Substitutions in a nanobody against a Streptomyces N-acetyltransferase domain protein

The target is an N-acetyltransferase domain-containing protein from Streptomyces, possibly a single domain of it. The site considered here is formed by helices, strands and the loops between them.

Target sequence: MTAMQTRHARPDDAAAVAGVHVRSWQVAFSGLVPQHYLDAMTPSREEPAWKTRIAAARWPALGVLVAETEAGIVGFAGFGPSEGIPAIAETGTLYAEPEVWGTGIGKQLMLATMATLERADYTQASNC

The binder is a nanobody (VHH), with starting sequence: EVQLVESGGGLVQAGGSLRLSCVASGITLIPGRMAWYRQPPGNERDWVATILLGRTNYADSVKGRFTVSRDNAKNTLYLQMNSLEPEDTATYYCWDGTYYIWGQGTLVTVSS

Here is the predicted structure of the unmutated complex.
């Protein structure tokens, strides 16, 4: 049983979030896309985009949740309104470190995301 | 620094074709979810097409006429638009689902 808490991401989490993003893609898509594209990804290259995304949060309607253990951030989920239809939420991003796949962290993140969206004034949510 | 830039819009006769491009900088697009949206004059932004890896989905109004694709070596998303109708007149936006960012848009005007 993995001790895990979910919380709002802060801009200072961007490096850790970028790390989870890069490592999860490199494992998940190995053999599915040309390897040189995956090899070109680095956490430092991806970090500025994540800092901007996290800083743009408007809780509870738009944000990034992180899954944090004693070892640090191991997963995250991004969500927000569908553009052009503000009453509809979108849960477009959910990633975890490969070593925690199959441990239930993804489900915990999804449940926390859905609980957060229930506090927002959306009429429905769509999954990516 | 991080941005999406659309191009390829313009004036075209009904029945004609255009290809839109969306070039990304400061992010890696593959294998992320990307989409095209459009905003007709005076109306809300509507979903047009989505691509994730090799899978594509289209709005009913464009199915069979539009094709979304991407060239990961060029960090570029494309929308091939055939058999254009005046109702396709809109500003077309590309969107990235990993970072939730939008381009600035490119105007397509379809004349009868």
């Amino acid at each position: 049983m993995t001790a895990m808490q979910t919380r709002h991401a802060r801009p200072d989490d961007a490096a850790a979030v970028a790390g989870v993003h890069v490592r999860s893609w490199q494992v998940a898509f190995s053999g599915l896309v040309p390897q040189h594209y995956l090899d070109a990804m680095t956490p430092s290259r991806e970090e500025p985009a994540w800092k901007t995304r996290i800083a743009a949060a408007r809780w509870p309607a738009l944000g990034v949740l992180v899954a944090e253990t004693e070892a640090g951030i191991v997963g995250f989920a991004g969500f927000g309104p569908s553009e052009g239809i503000p009453a509809i939420a979108e849960t477009g991003t959910l990633y975890a470190e490969p070593e925690v796949w199959g441990t239930g962290i993804g489900k915990q993140l999804m449940l926390a995301t859905m609980a957060t969206l229930e506090r927002a004034d959306y009429t429905q949510a769509s999954n990516c | 620094e991080v941005q999406l830039v659309e191009s390829g819009g313009g004036l075209v006769q009904a029945g004609g074709s255009l290809r839109l491009s969306c070039v990304a900088s400061g992010i890696t697009l593959i294998p992320g979810r990307m989409a095209w949206y459009r905003q007709p004059p005076g109306n809300e932004r509507d979903w047009v097409a989505t691509i994730l890896l090799g899978r594509t989905n289209y709005a009913d109004s464009v199915k069979g006429r539009f094709t979304v694709s991407r060239d990961n070596a060029k960090n570029t998303l494309y929308l091939q638009m055939n058999s254009l109708e005046p109702e396709d007149t809109a500003t077309y936006y590309c969107w990235d689902g990993t970072y939730y960012i939008w381009g600035q848009g490119t105007l397509v005007t379809v004349s009868s």

Numbering runs sequentially along each chain, without an antibody numbering scheme. All structures are computed, and every binding outcome is inferred from them rather than measured. Each variant is built on and compared with the reference, the best design so far. The first reference is the starting nanobody, which cannot be placed reliably on the target.

1. True or false: relative to the reference, Y99T would favor binding. Prediction: false; it would disfavor binding. An aromatic ring in CDR3 gives way to a small, branched alcohol. Neither design has a dependable position on the target, so no contact can explain the difference.

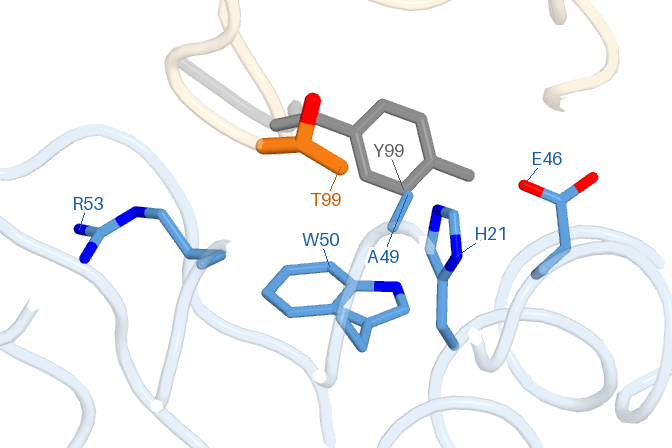
Y99T near target H21, E46, A49 and W50, with the old side chain in gray, the new one in orange and target residues in blue. In every panel, a dashed line is a polar contact in that particular model; the description keeps to bonds found in a majority of the models.

2. Assume P31T + Y100K are introduced. Is binding expected to drop? Prediction: yes, it drops. CDR1 loses a rigid proline, and CDR3 trades a ring for a flexible positive charge. The placement stays uncertain, and the effects cannot be separated.

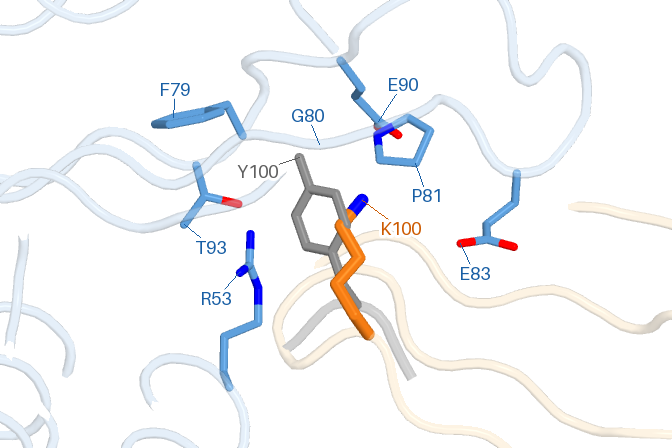
Y100K with target R53, F79, E83 and E90.

3. Would I30L + Y100E make a stronger or weaker binder? Prediction: weaker. The CDR1 substitution only moves a branch, while binder position 100 turns acidic. Neither charge tried there has helped, although both arrive with another substitution and without a reliable model of the complex.

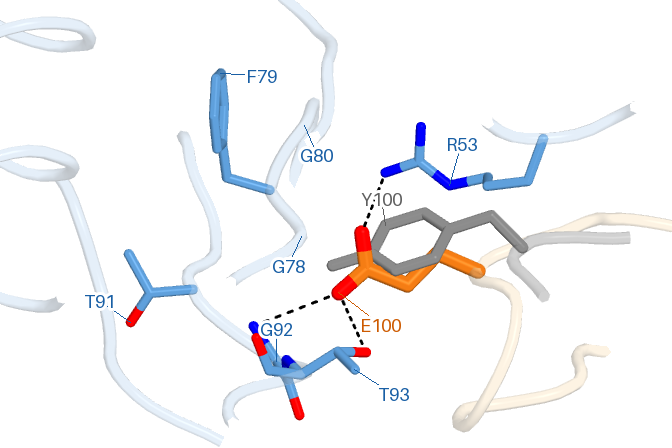
Y100E with target R53, F79 and T93.

4. Does W95R give the target a stronger partner than the reference? Prediction: no, a roughly equivalent one. Exchanging a bulky indole for a positive charge at the base of CDR3 leaves the placement unresolved. The starting design remains the reference.

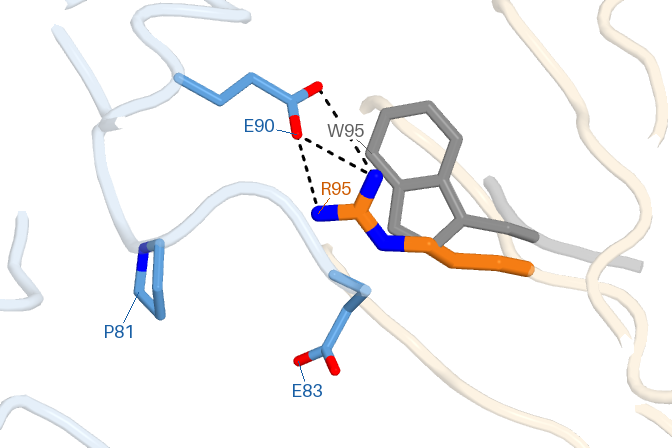
W95R with target P81, E83 and E90.

5. Is T28R + R33L likely to make the binder stickier? Prediction: no, likely less sticky. In effect, an arginine moves earlier in CDR1 and leaves a hydrophobic leucine behind. Again, there are no trustworthy contacts to interpret.

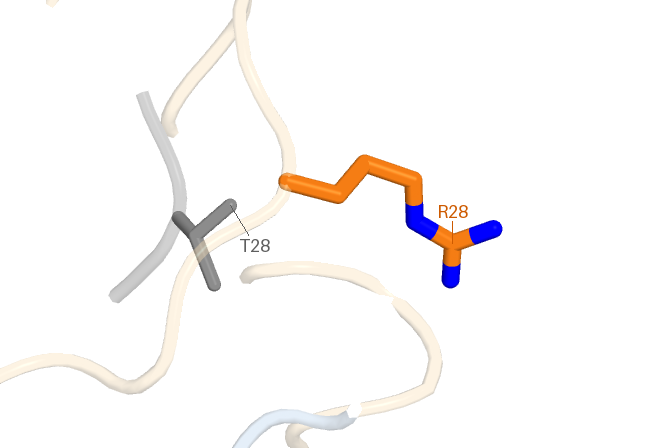
T28R, with the old binder laid onto the new pose and no target residue close enough to be drawn.

6. Should T28P + I30F + T50R be considered a downgrade? Prediction: no, a large upgrade. A defined interface now emerges. In CDR1, binder P28 nestles against target W25, V33, Y37, L38 and M41, a largely nonpolar patch that suits a proline ring, while binder F30 grazes target W25 and V33. In CDR2, binder R50 forms salt bridges with target E83 and E90. Hydrophobic packing and charge pairing plausibly anchor the nanobody together, but no substitution can take sole credit. This variant becomes the reference.

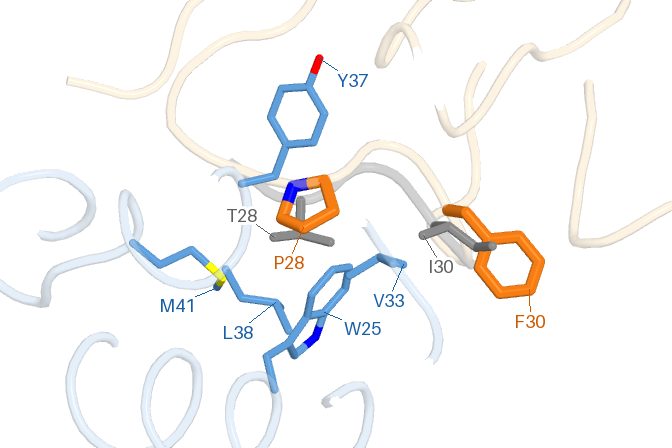
T28P + I30F with target W25, V33, Y37, L38 and M41, the old binder laid onto the new pose.

7. True or false: G97D + Y100R would favor binding. Prediction: false; it would strongly disfavor binding. In the reference's CDR3, G97 lightly touches target R53 and T93, and Y100 rests against target R53 and L62. The variant can no longer be placed reliably. The new arginine may be repelled by target R53, or the aspartate may not fit where glycine sits.

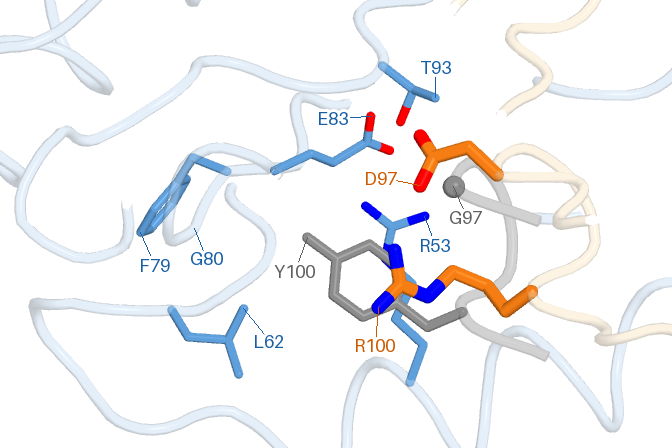
G97D + Y100R with target R53, L62 and T93.

8. Assume G32V + G97E are introduced. Is binding expected to drop? Prediction: yes, steeply. Binder V32 presses on target W25, which the glycine only brushes. Binder E97 meets target G92 and T93 and makes a backbone hydrogen bond to target R53. Elsewhere, binder R33 gains target E90 as a salt-bridge partner and reaches C128, but stops packing against E83. Binder V2 and P28 lose target E46 and M41, respectively. Filling the glycine positions may strain the loops or displace their neighbors.

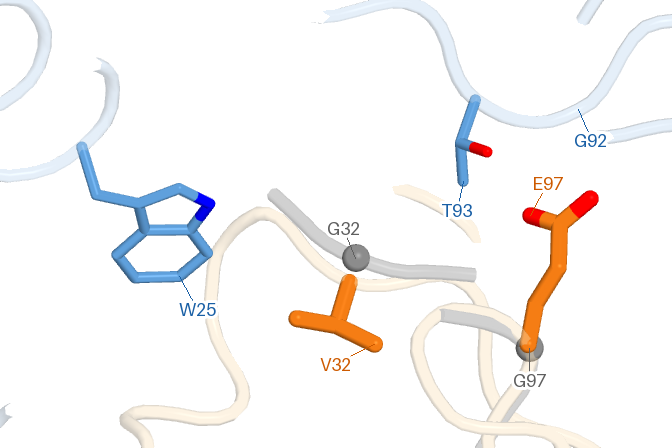
G32V + G97E with target W25, G92 and T93.

9. Would R33N + R50T + L52R make a stronger or weaker binder? Prediction: weaker. In the reference, binder R33 pairs with target E83, and binder R50 with E83 and E90. The shorter, neutral replacements only skim this acidic patch. Binder position 52 gives up its packing against target C128 and, as arginine, takes over the salt bridges to E83 and E90. The relocated charge appears to compensate only in part.

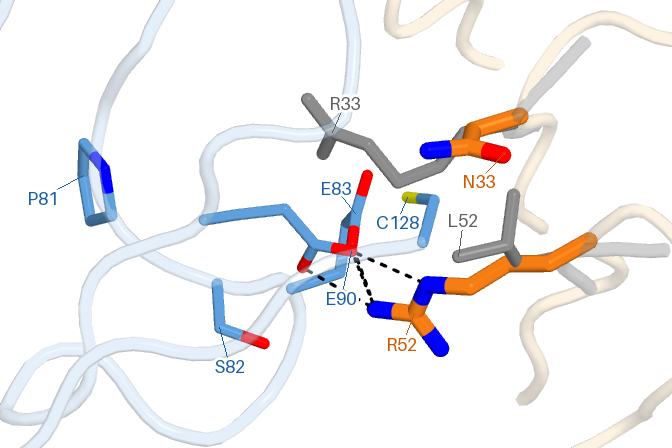
R33N + L52R with target E83, E90 and C128.

10. Does A35H + T98H give the target a stronger partner? Prediction: no, a far weaker one. In the reference, binder A35 just reaches target E83, while binder T98 sits against target H21 and W50 and makes a backbone hydrogen bond to target R53. With the histidines, the placement becomes uncertain. Either ring may be too bulky for its position.

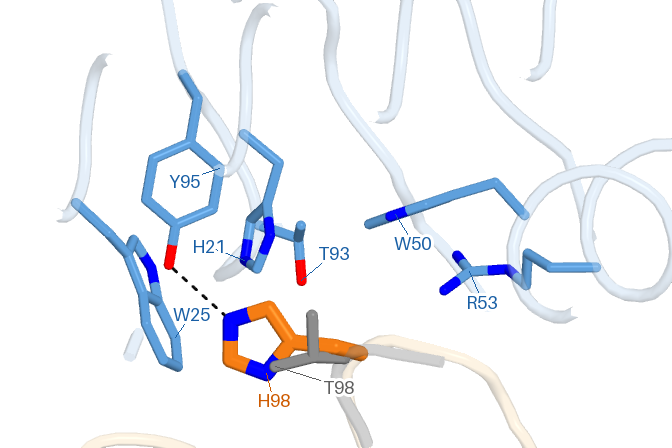
T98H with target H21, W25, W50 and R53.

11. Is R33P likely to make the binder stickier? Prediction: no, likely much less sticky. The CDR1 arginine lies along target E83 and E90 and forms a salt bridge with E83. Proline only grazes target E83 and T93, and binder P28 loses target Y37. Either the missing arginine or a constrained backbone could be responsible.

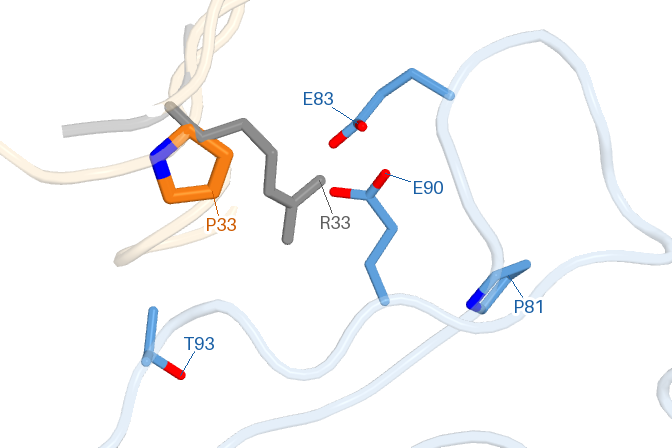
R33P with target P81, E83, E90 and T93.

12. Should R33G be considered a downgrade? Prediction: yes, a large one. Glycine gives up the salt bridge to target E83 and keeps no lasting contact. Since flexible glycine and rigid proline both fare badly, the likeliest cause is loss of the long, positive side chain beside the target's acids.

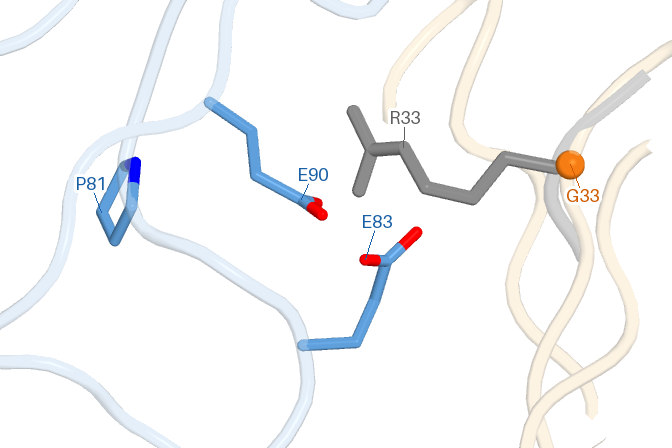
R33G with target P81, E83 and E90.

13. True or false: G26R + R50V + L53I would favor binding. Prediction: false; it would strongly disfavor binding. Binder V50 abandons the salt bridges to target E83 and E90, and binder R26, like the glycine, only brushes target R45. The nanobody shifts, carrying its residue 53 from target C128 to F29 and V33. Binder P28 leaves target W25 and V33, though binder F30 and N72 gain target Y37. Losing the charge pairing may permit this slide, but the substitutions are confounded.

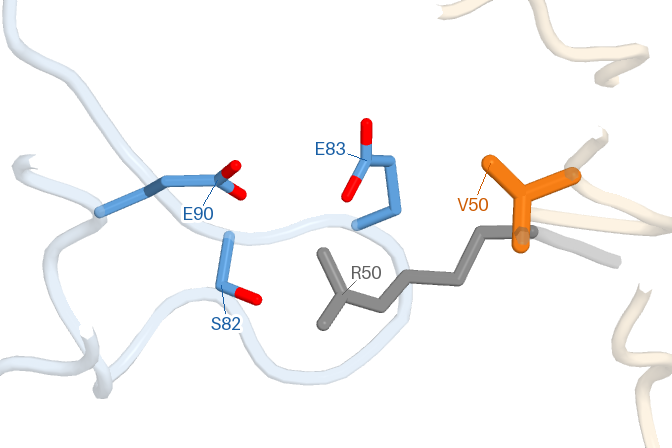
R50V with target S82, E83 and E90.

14. Assume Y100I is introduced. Is binding expected to drop? Prediction: yes, sharply. The binder's tyrosine lies against target R53 and L62, whereas isoleucine reaches only R53. Binder V2 also loses target E46, and a new salt bridge from binder R33 to target E90 does not make up the difference. A long, flat ring probably suits this spot because it can lie along an arginine and still reach the leucine.

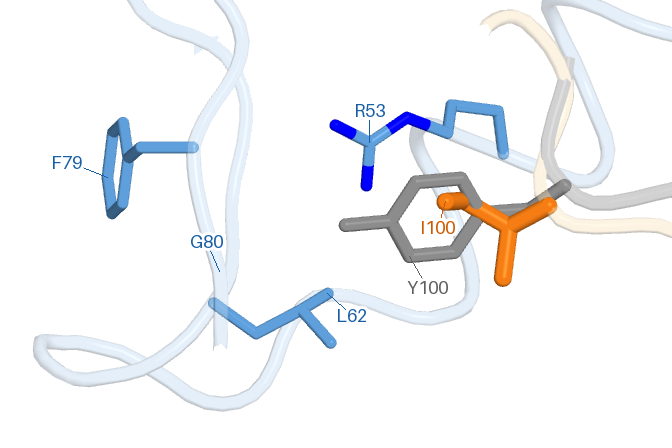
Y100I with target R53, L62, F79 and G80.

15. Would R50K + R55I make a stronger or weaker binder? Prediction: weaker. Binder K50 keeps the salt bridges to target E83 and E90, binder R33 adds one to E90, and binder position 55 has no persistent contact either way. The contacts do not explain the decline. Arginine's broader charged group may fit position 50 better, or losing the charge at 55 may matter.

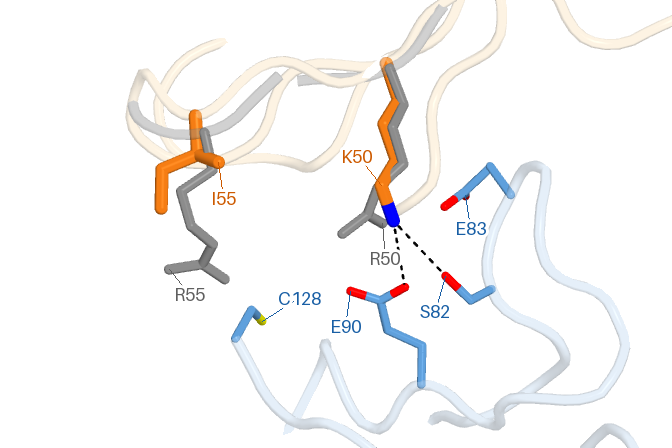
R50K + R55I with target S82, E83, E90 and C128.

16. Does G26M give the target a stronger partner? Prediction: no, an equivalent one. The CDR1 glycine makes glancing contact with target M41, R45 and E46. Methionine settles against R45, but binder V2 loses target E46, so gain and loss may cancel. The reference is unchanged.

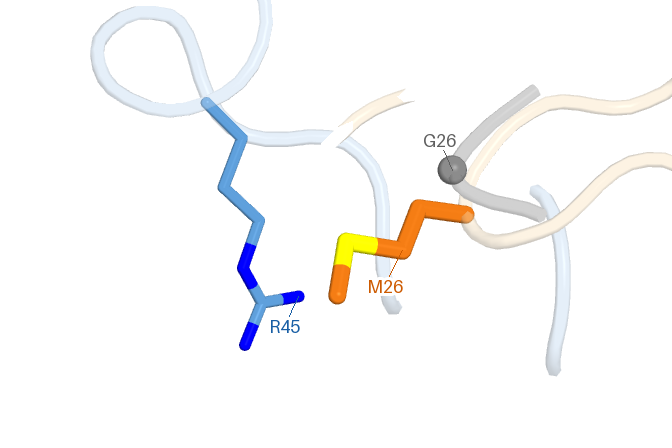
G26M with target R45.

17. Is M34L + T98I likely to make the binder stickier? Prediction: yes, likely stickier. Binder I98 keeps threonine's contacts with target H21 and W50 and its backbone hydrogen bond to target R53, and also reaches target W25. A branched hydrocarbon plausibly suits these aromatic surroundings better than a hydroxyl. Binder R33 gains a hydrogen bond to the backbone of target P81. Binder residue 34 stays off the interface but could act by shaping CDR1, so the credit remains uncertain. Both substitutions pass into the new reference.

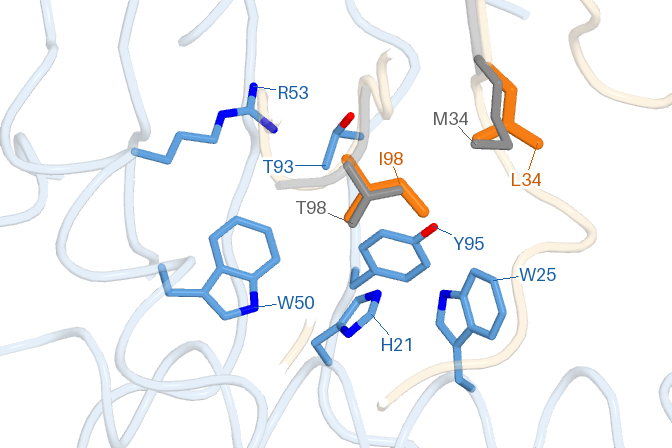
M34L + T98I with target H21, W25, W50 and R53.

18. Should F30L + L53V be considered a downgrade? Prediction: yes, a large one. Binder L30 sits more closely on target W25 than the phenylalanine and meets Y37 and M41, while binder residue 53 moves from target C128 to F29. The whole nanobody shifts: its P28 leaves target W25 and V33, and its V2 trades target E46 for P48 and A49. As in variant 13, the new contacts apparently cannot replace the original seating.

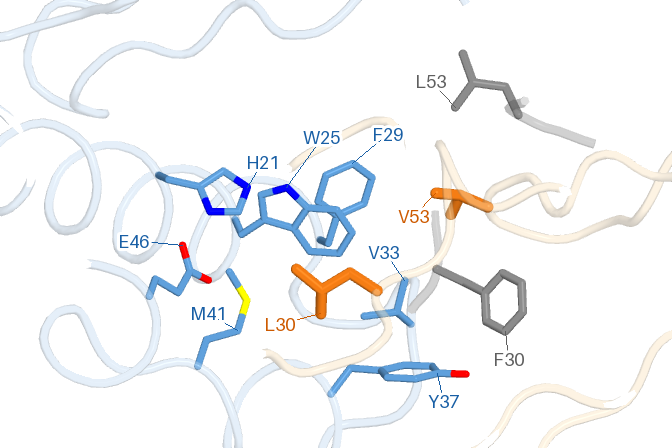
F30L + L53V with target W25, F29, V33, Y37 and M41.

19. True or false: G26Y would favor binding. Prediction: true. Where the binder's glycine brushes target A40, M41 and R45, tyrosine lies against R45, although a backbone hydrogen bond from binder A73 to target Y37 is lost. Methionine meets the same arginine without benefit in an earlier reference, so the ring may be what counts, perhaps through a cation–π interaction. This variant becomes the reference.

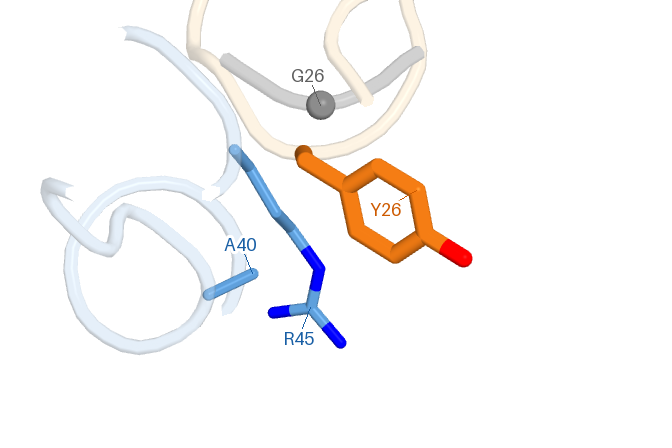
G26Y with target A40 and R45.

The best design overall is variant 19, which carries G26Y + T28P + I30F + M34L + T50R + T98I. It has a confidently modelled interface and is predicted to bind far better than the start.

Final sequence: EVQLVESGGGLVQAGGSLRLSCVASYIPLFPGRLAWYRQPPGNERDWVARILLGRTNYADSVKGRFTVSRDNAKNTLYLQMNSLEPEDTATYYCWDGIYYIWGQGTLVTVSS

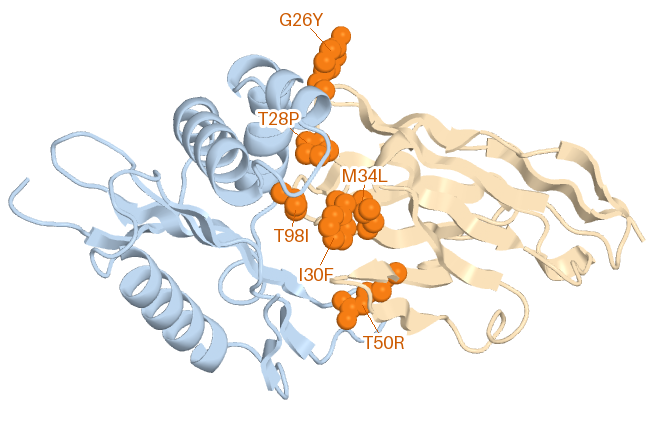
The final complex, with the target in pale blue, the binder in pale orange and the side chains that differ from the start as orange spheres.

Against this target, the predictions favor positive charge facing the acidic pair E83 and E90, supplied by arginines at binder positions 33 and 50. The evidence is most direct for 33, which single substitutions isolate. They also favor nonpolar packing: binder P28 against target W25, V33, Y37 and M41, binder P31 against target W25 and F29, and binder I98 against target H21 and W50. Binder L52 and L53 cover target C128.

Tyrosines are favored beside the target's arginines, with binder Y26 on target R45 and binder Y100 on target R53 and L62. Binder Y99 lies among target H21, A49 and W50 and hydrogen-bonds to target E46.

The predictions argue against removing binder R33 or exchanging the ring at binder position 100 for isoleucine. More tentatively, since these substitutions come in combinations, they disfavor replacing binder R50, filling the glycines at binder 32 and 97, placing histidines at 35 and 98, and changes that slide P28 off target W25 and V33, even when new contacts form elsewhere.